This site asks a binder to cover exposed hydrophobic side chains on a set of strands while also accommodating an acidic loop and several basic residues around them. The target is a carboxypeptidase regulatory-like domain-containing protein from Chitinophaga, and the binder is an 84-residue helical minibinder.

Target sequence: MCYLLIGNISALMSDDCMEPLVNARLRVYLPDGQYPKRNNPKTDIFYGPGQLTKAQVDAKRDRLLAEARLDERGNFRLTWEQLHLFTEPLELDICIHHMPEQADIRGLETNYHLSTVIPQWTRSGQRYVAAYAYIIPVESWNQIRANYGTWVIAGTVRRLHTREGQTQLRLEAYNAGNHRLLGCARTDEQGRYQLRFSKKELTSSLMLVGEPREQLGPDIYFKVYRDKQLIWEEDPRTAMMPGRKSVAPCSTININIRESTFRKISGYVPGWLSNWAVAGRKSSLVDH

Starting binder: PKLSKKQKKRNAVLFEWVRSQFEDVVSAFESSSSDDNEEAKEKLRLARRQFQRLEKQFRNRGDKFDEAFQEVREVLILLRFLLQ

In silico complex, binder last:
Amino acid sequence: MCYLLIGNISALMSDDCMEPLVNARLRVYLPDGQYPKRNNPKTDIFYGPGQLTKAQVDAKRDRLLAEARLDERGNFRLTWEQLHLFTEPLELDICIHHMPEQADIRGLETNYHLSTVIPQWTRSGQRYVAAYAYIIPVESWNQIRANYGTWVIAGTVRRLHTREGQTQLRLEAYNAGNHRLLGCARTDEQGRYQLRFSKKELTSSLMLVGEPREQLGPDIYFKVYRDKQLIWEEDPRTAMMPGRKSVAPCSTININIRESTFRKISGYVPGWLSNWAVAGRKSSLVDH
Amino acid sequence: PKLSKKQKKRNAVLFEWVRSQFEDVVSAFESSSSDDNEEAKEKLRLARRQFQRLEKQFRNRGDKFDEAFQEVREVLILLRFLLQ
């Protein structure tokens, strides 16, 4: 006869989607007899995780019932045989090893308390089975991703006037501080995209400047392509505007490309070249 | 109308995500051809009732969305387990 706890842990990315928690372990502990009163256990899953120190984790070692890895979808399966009461509350903690976007995964392990719950045990064959699910709120997920120096930016590319999502576009995101490419993404059938990068795509000098992770998010501007042709380019000064400056690790950024009745489908034409092609002579180049 | 704009957006994300999960699990149940799995049949009936309650909370912008959402998540996890 054994206990089986199954479930899923995921996180809210901004306004547009969720992602599974991966590269982490779930730990289940017996309580030490001092646990908080729960007002509504069904809604505790929306509280942010509480970060634990190594000493706090070590102090719980003797109470560990089971530990298991989360899979690529954030699912887990925990089993144990140590007997306890069905009314016993259990402490659920996670240990995060790394984020998928990291290049260097050594030595950065963080621990969090998720919740203390009394599982709803049901008998299934020779096992007692219960489910557990948790969703990390966006505010907490931002802090966690900041600790790992990883960004996930989602949003939609739309035509400015129609608001229609634009499919089959390629986006390039640039760091305004050094004009280097942070990453690329493509829009789906609804014009939605996800852009992922790490602090490695920022300059190495940012790694030496200091430790305020959230304050060192990049200032971003975009270039948008259709079929390898540049069809939209943000002025790099856009990166100083709200929503582009110091972008948080979990962010929604919508990109409105300018709709024009005179847009040239064959490609991008710089302003000085456009004057040459239209006027033929230098009449517009004489005076600034 | 007691929900903030932020809560309305959050609820929409969560609802669409769990609706997709619900549809996948129902499809998996129908494909399993497991007529002998009475426990799974009971969980499916419960899942349908709980999803209807969640859908009502979502449409009416009710203050019990979080509870209904968690109930649906838990039953879908158990149902998926029973279909293995």

Binder helix 1 lies against the target's L12 to M18 stretch, while helix 3 runs from target F46 across the strands to L4. All structures and binding changes here are computational predictions, not experimental observations. Each variant is built on the best design so far, the incumbent, and its changes carry forward only if it takes over.

## Variant 1: L14H, L82R

Binder L14 rests on target M18 and F46, and L82 grazes target S124. Changing both makes predicted binding much worse. H14 touches target I135 instead, R82 finds no stable partner, and binder V13 loses target C17. Histidine may be too polar for this patch, though its effect is not isolated.

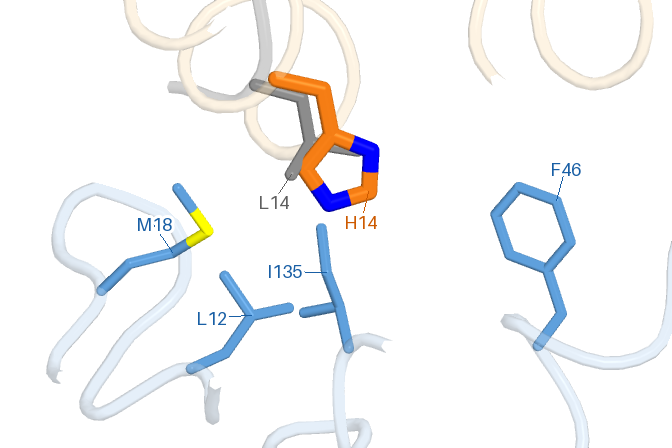
L14H near target L12, M18, F46 and I135, with the old side chain gray, the new one orange and target residues blue. These views use one predicted model apiece and draw its polar contacts as dashes; only those that persist from model to model count as bonds in the text.

## Variant 2: F69L, Q84E

Binder F69 sits against target F46 and I135, while the terminal Q84 just reaches target R77. Predicted recognition improves, making this the incumbent. L69 touches its partners only lightly, E84 forms a salt bridge with target R77, and binder W17 gains target S10 and I135. The charge pair may help, or the smaller leucine may let helix 1 settle.

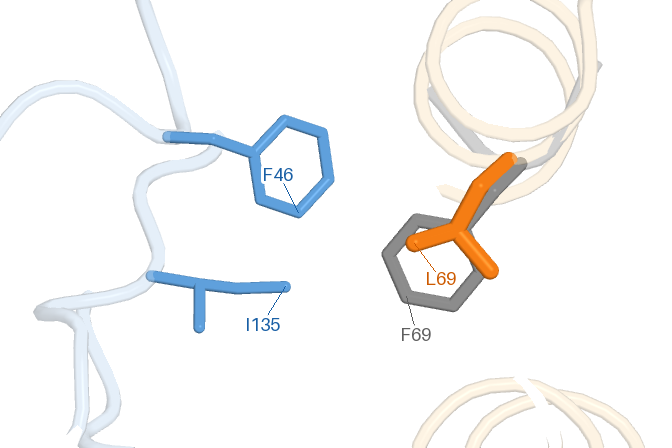
F69L beside target F46 and I135.

## Variant 3: L14F, F81Y

Binder L14 now contacts target M18 and I135, and F81 contacts target L4, I6 and R77. Modelled engagement likely remains steady, so the incumbent stays. F14 meets target L12, D16 and M18, and Y81 hydrogen-bonds to target R127. Lost packing on target D15 may offset these gains.

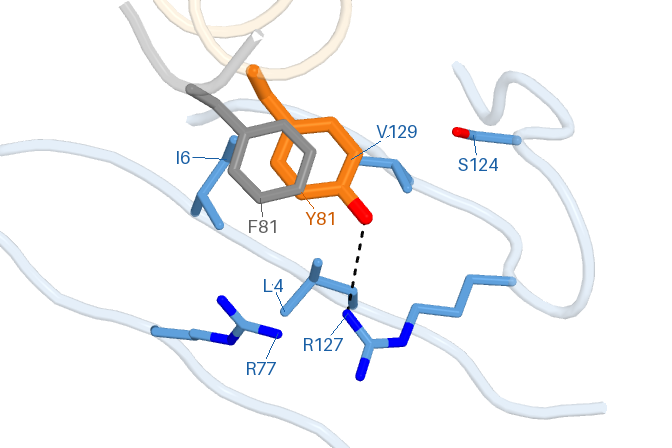
F81Y among target L4, I6, R127 and V129.

## Variant 4: V13K, W17I, E74Y

Binder V13 nestles against target L12 and D15 through M18, W17 covers target S10, M18 and I135, and E74 touches target A131. Against the incumbent, the prediction is worse. K13 keeps only target D16 and I17 only M18, although Y74 adds a hydrogen bond to the target P41 backbone. Thinner packing along helix 1 is a plausible cause.

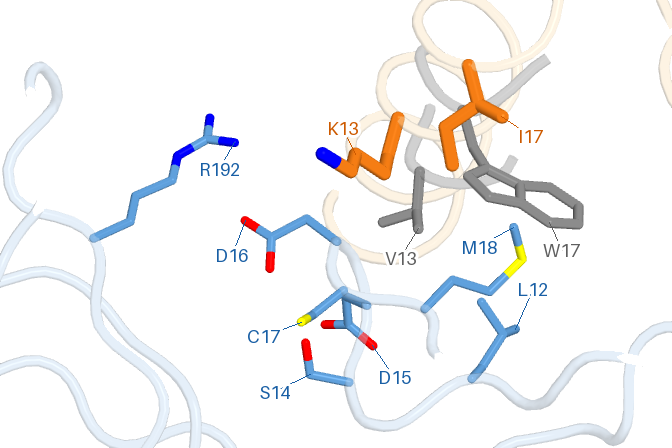
V13K and W17I near target L12 and D15 through M18.

## Variant 5: L14F, W17K, L78V

Binder L14 and W17 share target M18 and I135, and L78 lies on target A131. The predicted consequence of these changes is weaker binding. F14 contacts target L12 and M18, V78 contacts target A130 and A131, and K17 has no lasting partner. Binder K9 and V13 also lose packing on target D15, so helix 1 may be less well seated.

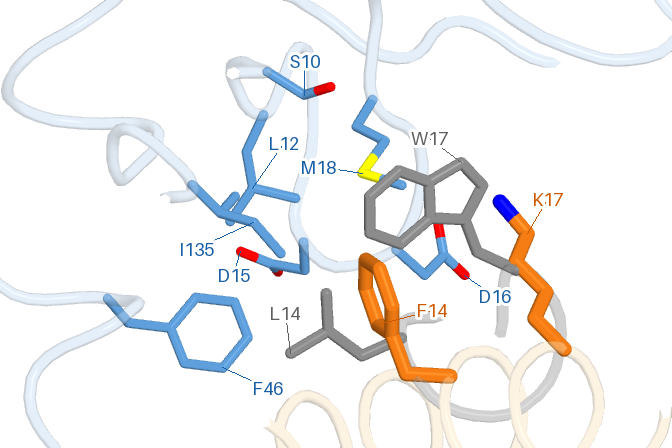
L14F and W17K near target S10, L12, M18 and I135.

## Variant 6: L14F, D66K

Binder L14 touches target M18 and I135, while D66, on helix 3, leans on target F46. Predicted recognition is far poorer than the incumbent's. F14 keeps only target I135, K66 stays on F46, and binder E84 loses its salt bridge. Since variant 3 tolerates L14F, suspicion falls on the charge reversal, perhaps because target K42 is in the same region.

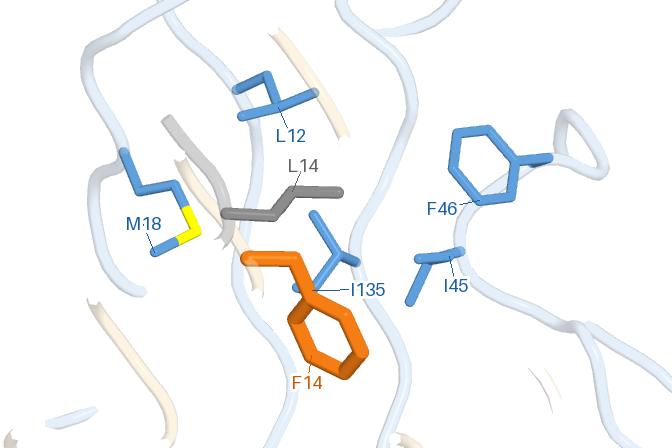
L14F near target L12, M18, F46 and I135.

## Variant 7: W17K, F81Y

Binder W17 spans target S10, M18 and I135, and F81 covers target L4, I6 and R77. Engagement is expected to remain steady. K17 merely brushes target M18, while Y81 keeps the old contacts and adds target V129 and a hydrogen bond to R127. Either the tryptophan is dispensable or the tyrosine compensates for it.

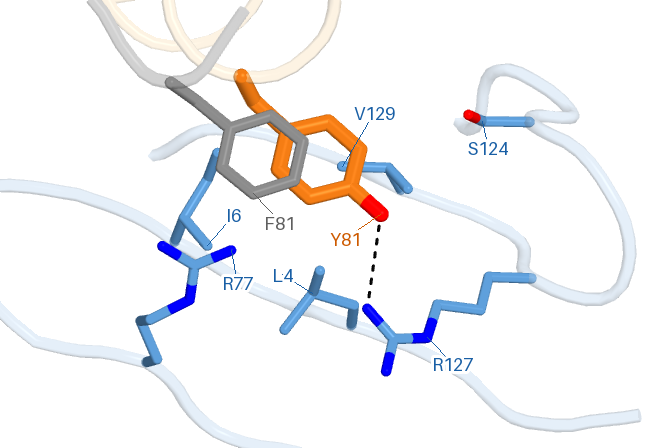
F81Y with target L4, I6, R77, R127 and V129.

## Variant 8: K9S, D66L, R73N

Binder K9 pairs with target D15, and D66 touches target F46. Binder R73 hydrogen-bonds to target N8 and lies across A133 and I135. This combination is computed to be far worse than the incumbent. S9 and L66 hardly reach the target, N73 keeps only target A133, and binder Q70 loses its bond to that residue's backbone. Loosening several points at once probably adds up.

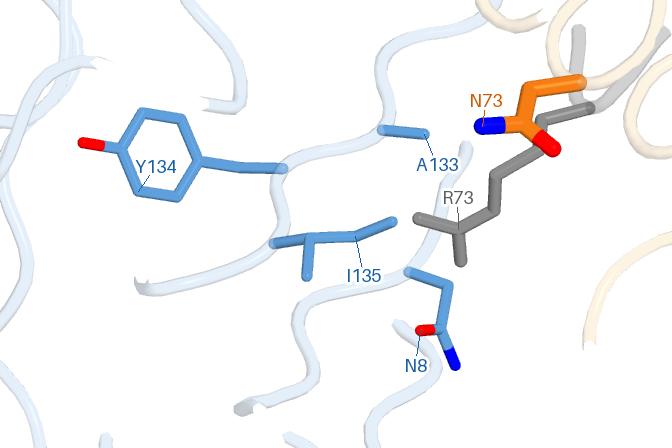
R73N near target N8, A133 and I135.

## Variant 9: L14D, L69I, E84Y

Binder L14 rests on target M18 and I135, L69 skims target F46 and I135, and E84 pairs with target R77. Predicted binding worsens sharply. The binder cannot be placed reliably, so there are no new contacts to interpret. Burying a carboxylate among hydrophobic residues would be costly, and tyrosine cannot keep the salt bridge.

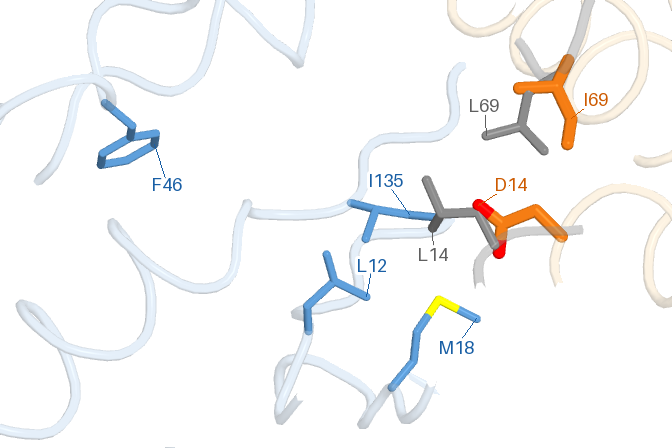
L14D and L69I with target L12, M18, F46 and I135.

## Variant 10: R10F, W17Q, Q70F

Binder R10 touches target F46, and W17 touches target S10, M18 and I135. Binder Q70 lies on target I45 and hydrogen-bonds to the A133 backbone. Modelled recognition is much poorer. F10 moves to target V138, Q17 only grazes target M18, and F70 contacts target I45 and I135. A phenyl ring cannot supply that hydrogen bond, which may explain part of the loss.

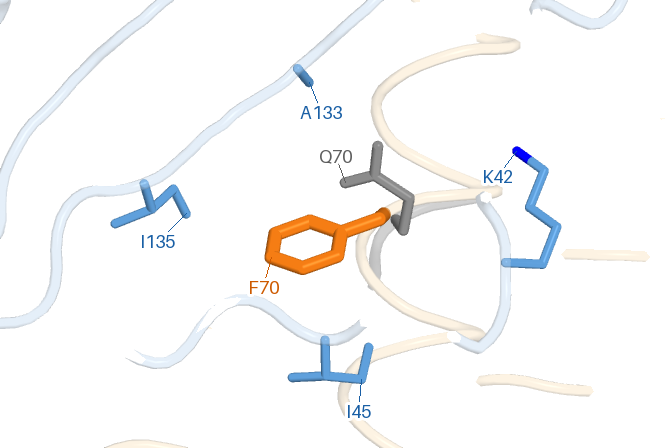
Q70F among target K42, I45, A133 and I135.

## Variant 11: V13F, W17K, Q70K

Binder V13 faces target L12 and D15 through M18, W17 reaches target S10, M18 and I135, and Q70 meets target I45 and the A133 backbone. Predicted engagement likely strengthens, and this becomes the incumbent. F13 keeps all of valine's partners, K17 rests on target M18, and K70 preserves both the packing and the hydrogen bond. Binder K9 gains a salt bridge with target D16. The larger ring may fill the loop surface better, and added positive charge may suit its acids, but no change is tested alone.

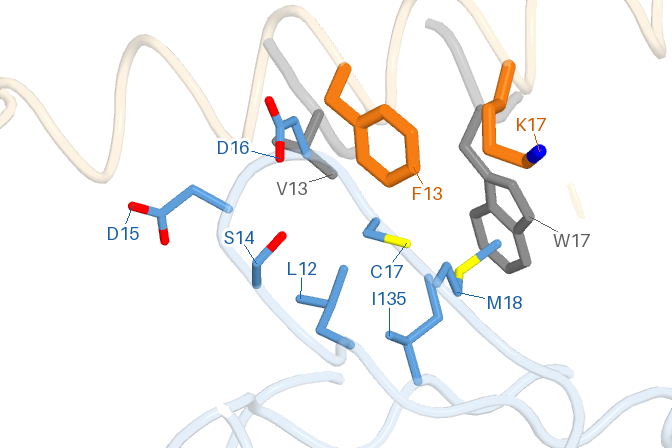
V13F and W17K against target L12, D15 through M18, and I135.

## Variant 12: E39A, D66N, R73M

Binder E39, on helix 2, skims target R123 and S124, D66 contacts target I45 and F46, and R73 bonds to target N8. The prediction matches the incumbent's. A39 has no regular contact, N66 adds a hydrogen bond to target D44, and M73 lies on target I45, A133 and I135. Methionine loses the N8 bond but plausibly mimics arginine's aliphatic stem.

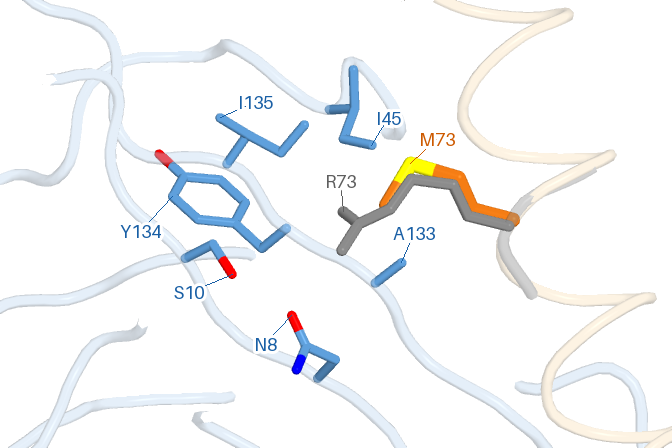
R73M near target N8, I45, A133 and I135.

## Variant 13: K9R, L78A

Binder K9 forms a salt bridge with target D16, and L78 now touches target V129. With both changed, predicted binding holds. R9 pairs with target D15 instead, while A78 only brushes target I6 and A131. Either acid seems an adequate partner, and the leucine appears to contribute little.

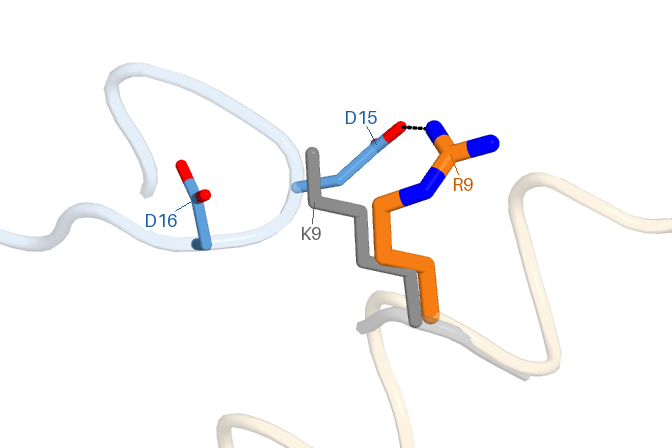
K9R beside target D15 and D16.

## Variant 14: E67L, R73M, F81Y

Binder E67 grazes target K42 and T43, R73 bonds to target N8, and F81 covers target L4, I6 and V129. Computed recognition is about equal to the incumbent's. L67 reaches target I45, M73 retains target A133 and I135, and Y81 again bonds to target R127. That bond may earn little because it competes with water.

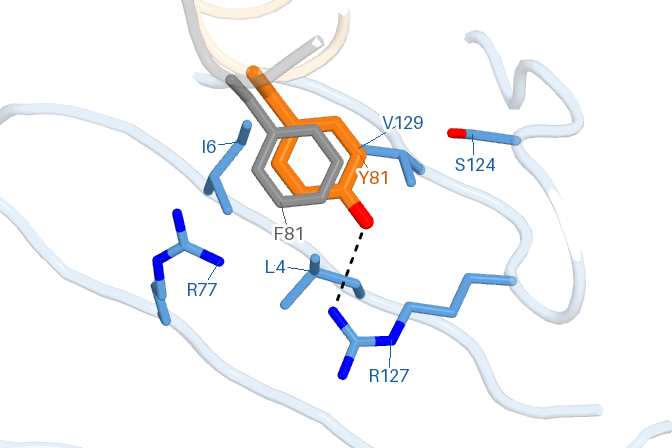
F81Y near target L4, I6, R77, R127 and V129.

## Variant 15: K6V, D66F, R73T

Binder K6 touches target D15, D66 touches target I45 and F46, and R73 spans target N8, A133 and I135. Modelled engagement likely stays level. V6 keeps target D15, F66 keeps I45, and T73 keeps only A133. This suggests that shortening binder R73 does not by itself explain variant 8.

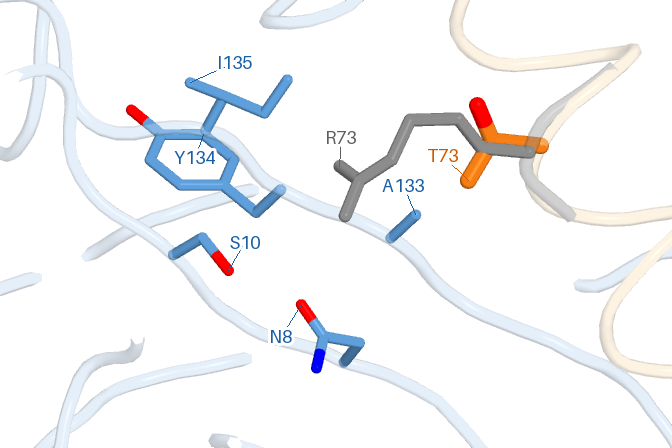
R73T with target N8, A133 and I135.

## Variant 16: R73M, V75A, L78V

Binder R73 bonds to target N8, L78 lies on target V129, and V75 has no consistent target partner. The variant is predicted to be equivalent to the incumbent. M73 covers target I45, A133 and I135, A75 stays uninvolved, and V78 skims target I6 and A131. These positions appear to tolerate smaller nonpolar side chains.

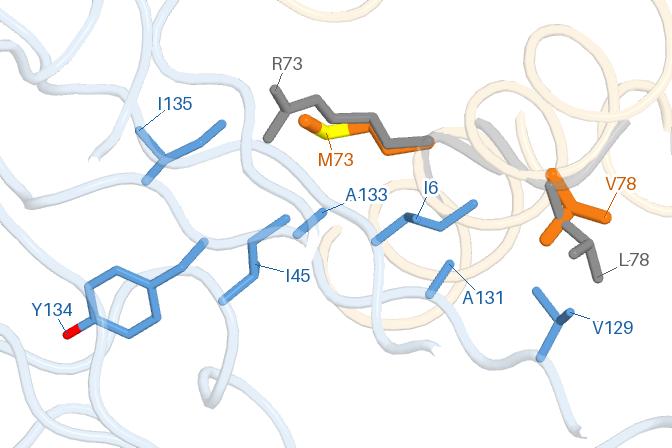
R73M and L78V near target I6, I45, V129, A131, A133 and I135.

## Variant 17: K9R, R10M, D66F

Binder K9 pairs with target D16, R10 rests on target L12 and D15, and D66 meets target I45 and F46. Predicted binding holds through these changes. R9 pairs with target D15, M10 keeps its packing and gains a backbone-to-backbone hydrogen bond with D15, and F66 touches target I45. Binder position 10 seems to need no charge here.

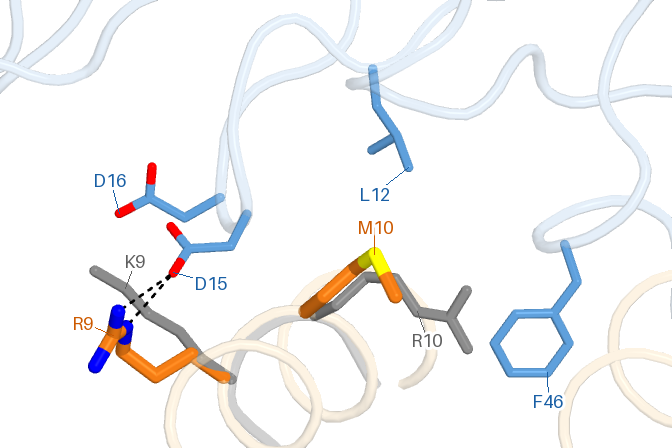
R10M and K9R near target L12, D15, D16 and F46.

## What the predictions favor

The best design is variant 11, carrying V13F, W17K, F69L, Q70K and Q84E. It is predicted to bind far better than the start, with a confidently modelled interface.

Final binder: PKLSKKQKKRNAFLFEKVRSQFEDVVSAFESSSSDDNEEAKEKLRLARRQFQRLEKQFRNRGDKFDEALKEVREVLILLRFLLE

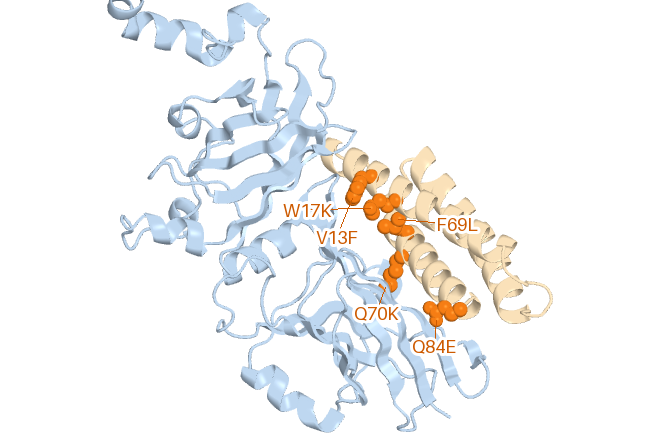
The final complex, with the target pale blue, the binder pale orange and side chains that differ from the start as orange spheres.

On helix 1, the predictions favor a hydrophobic residue at 13, ideally phenylalanine among those tried, against target L12 and D15 through M18. They also favor a nonpolar residue at 14, and lysine or arginine at 9 for the target's acids.

On helix 3, they favor leucine at 69 beside target F46, and a hydrogen-bond donor at 70 for the target A133 backbone, which binder E74 also engages. Binder I77, never varied, and an aromatic residue at 81 cover the strands around target I6. Glutamate at 84 arrives with an improvement, although its salt bridge is not among the final contacts.

Binder positions 6, 10, 17, 73 and 78 accept substitutions in some combinations. The changes to avoid are histidine or aspartate at 14, lysine at 13 or 66, phenylalanine at 70, and weakening 9, 66 and 73 together. Every variant combines changes, so each of these preferences remains an inference.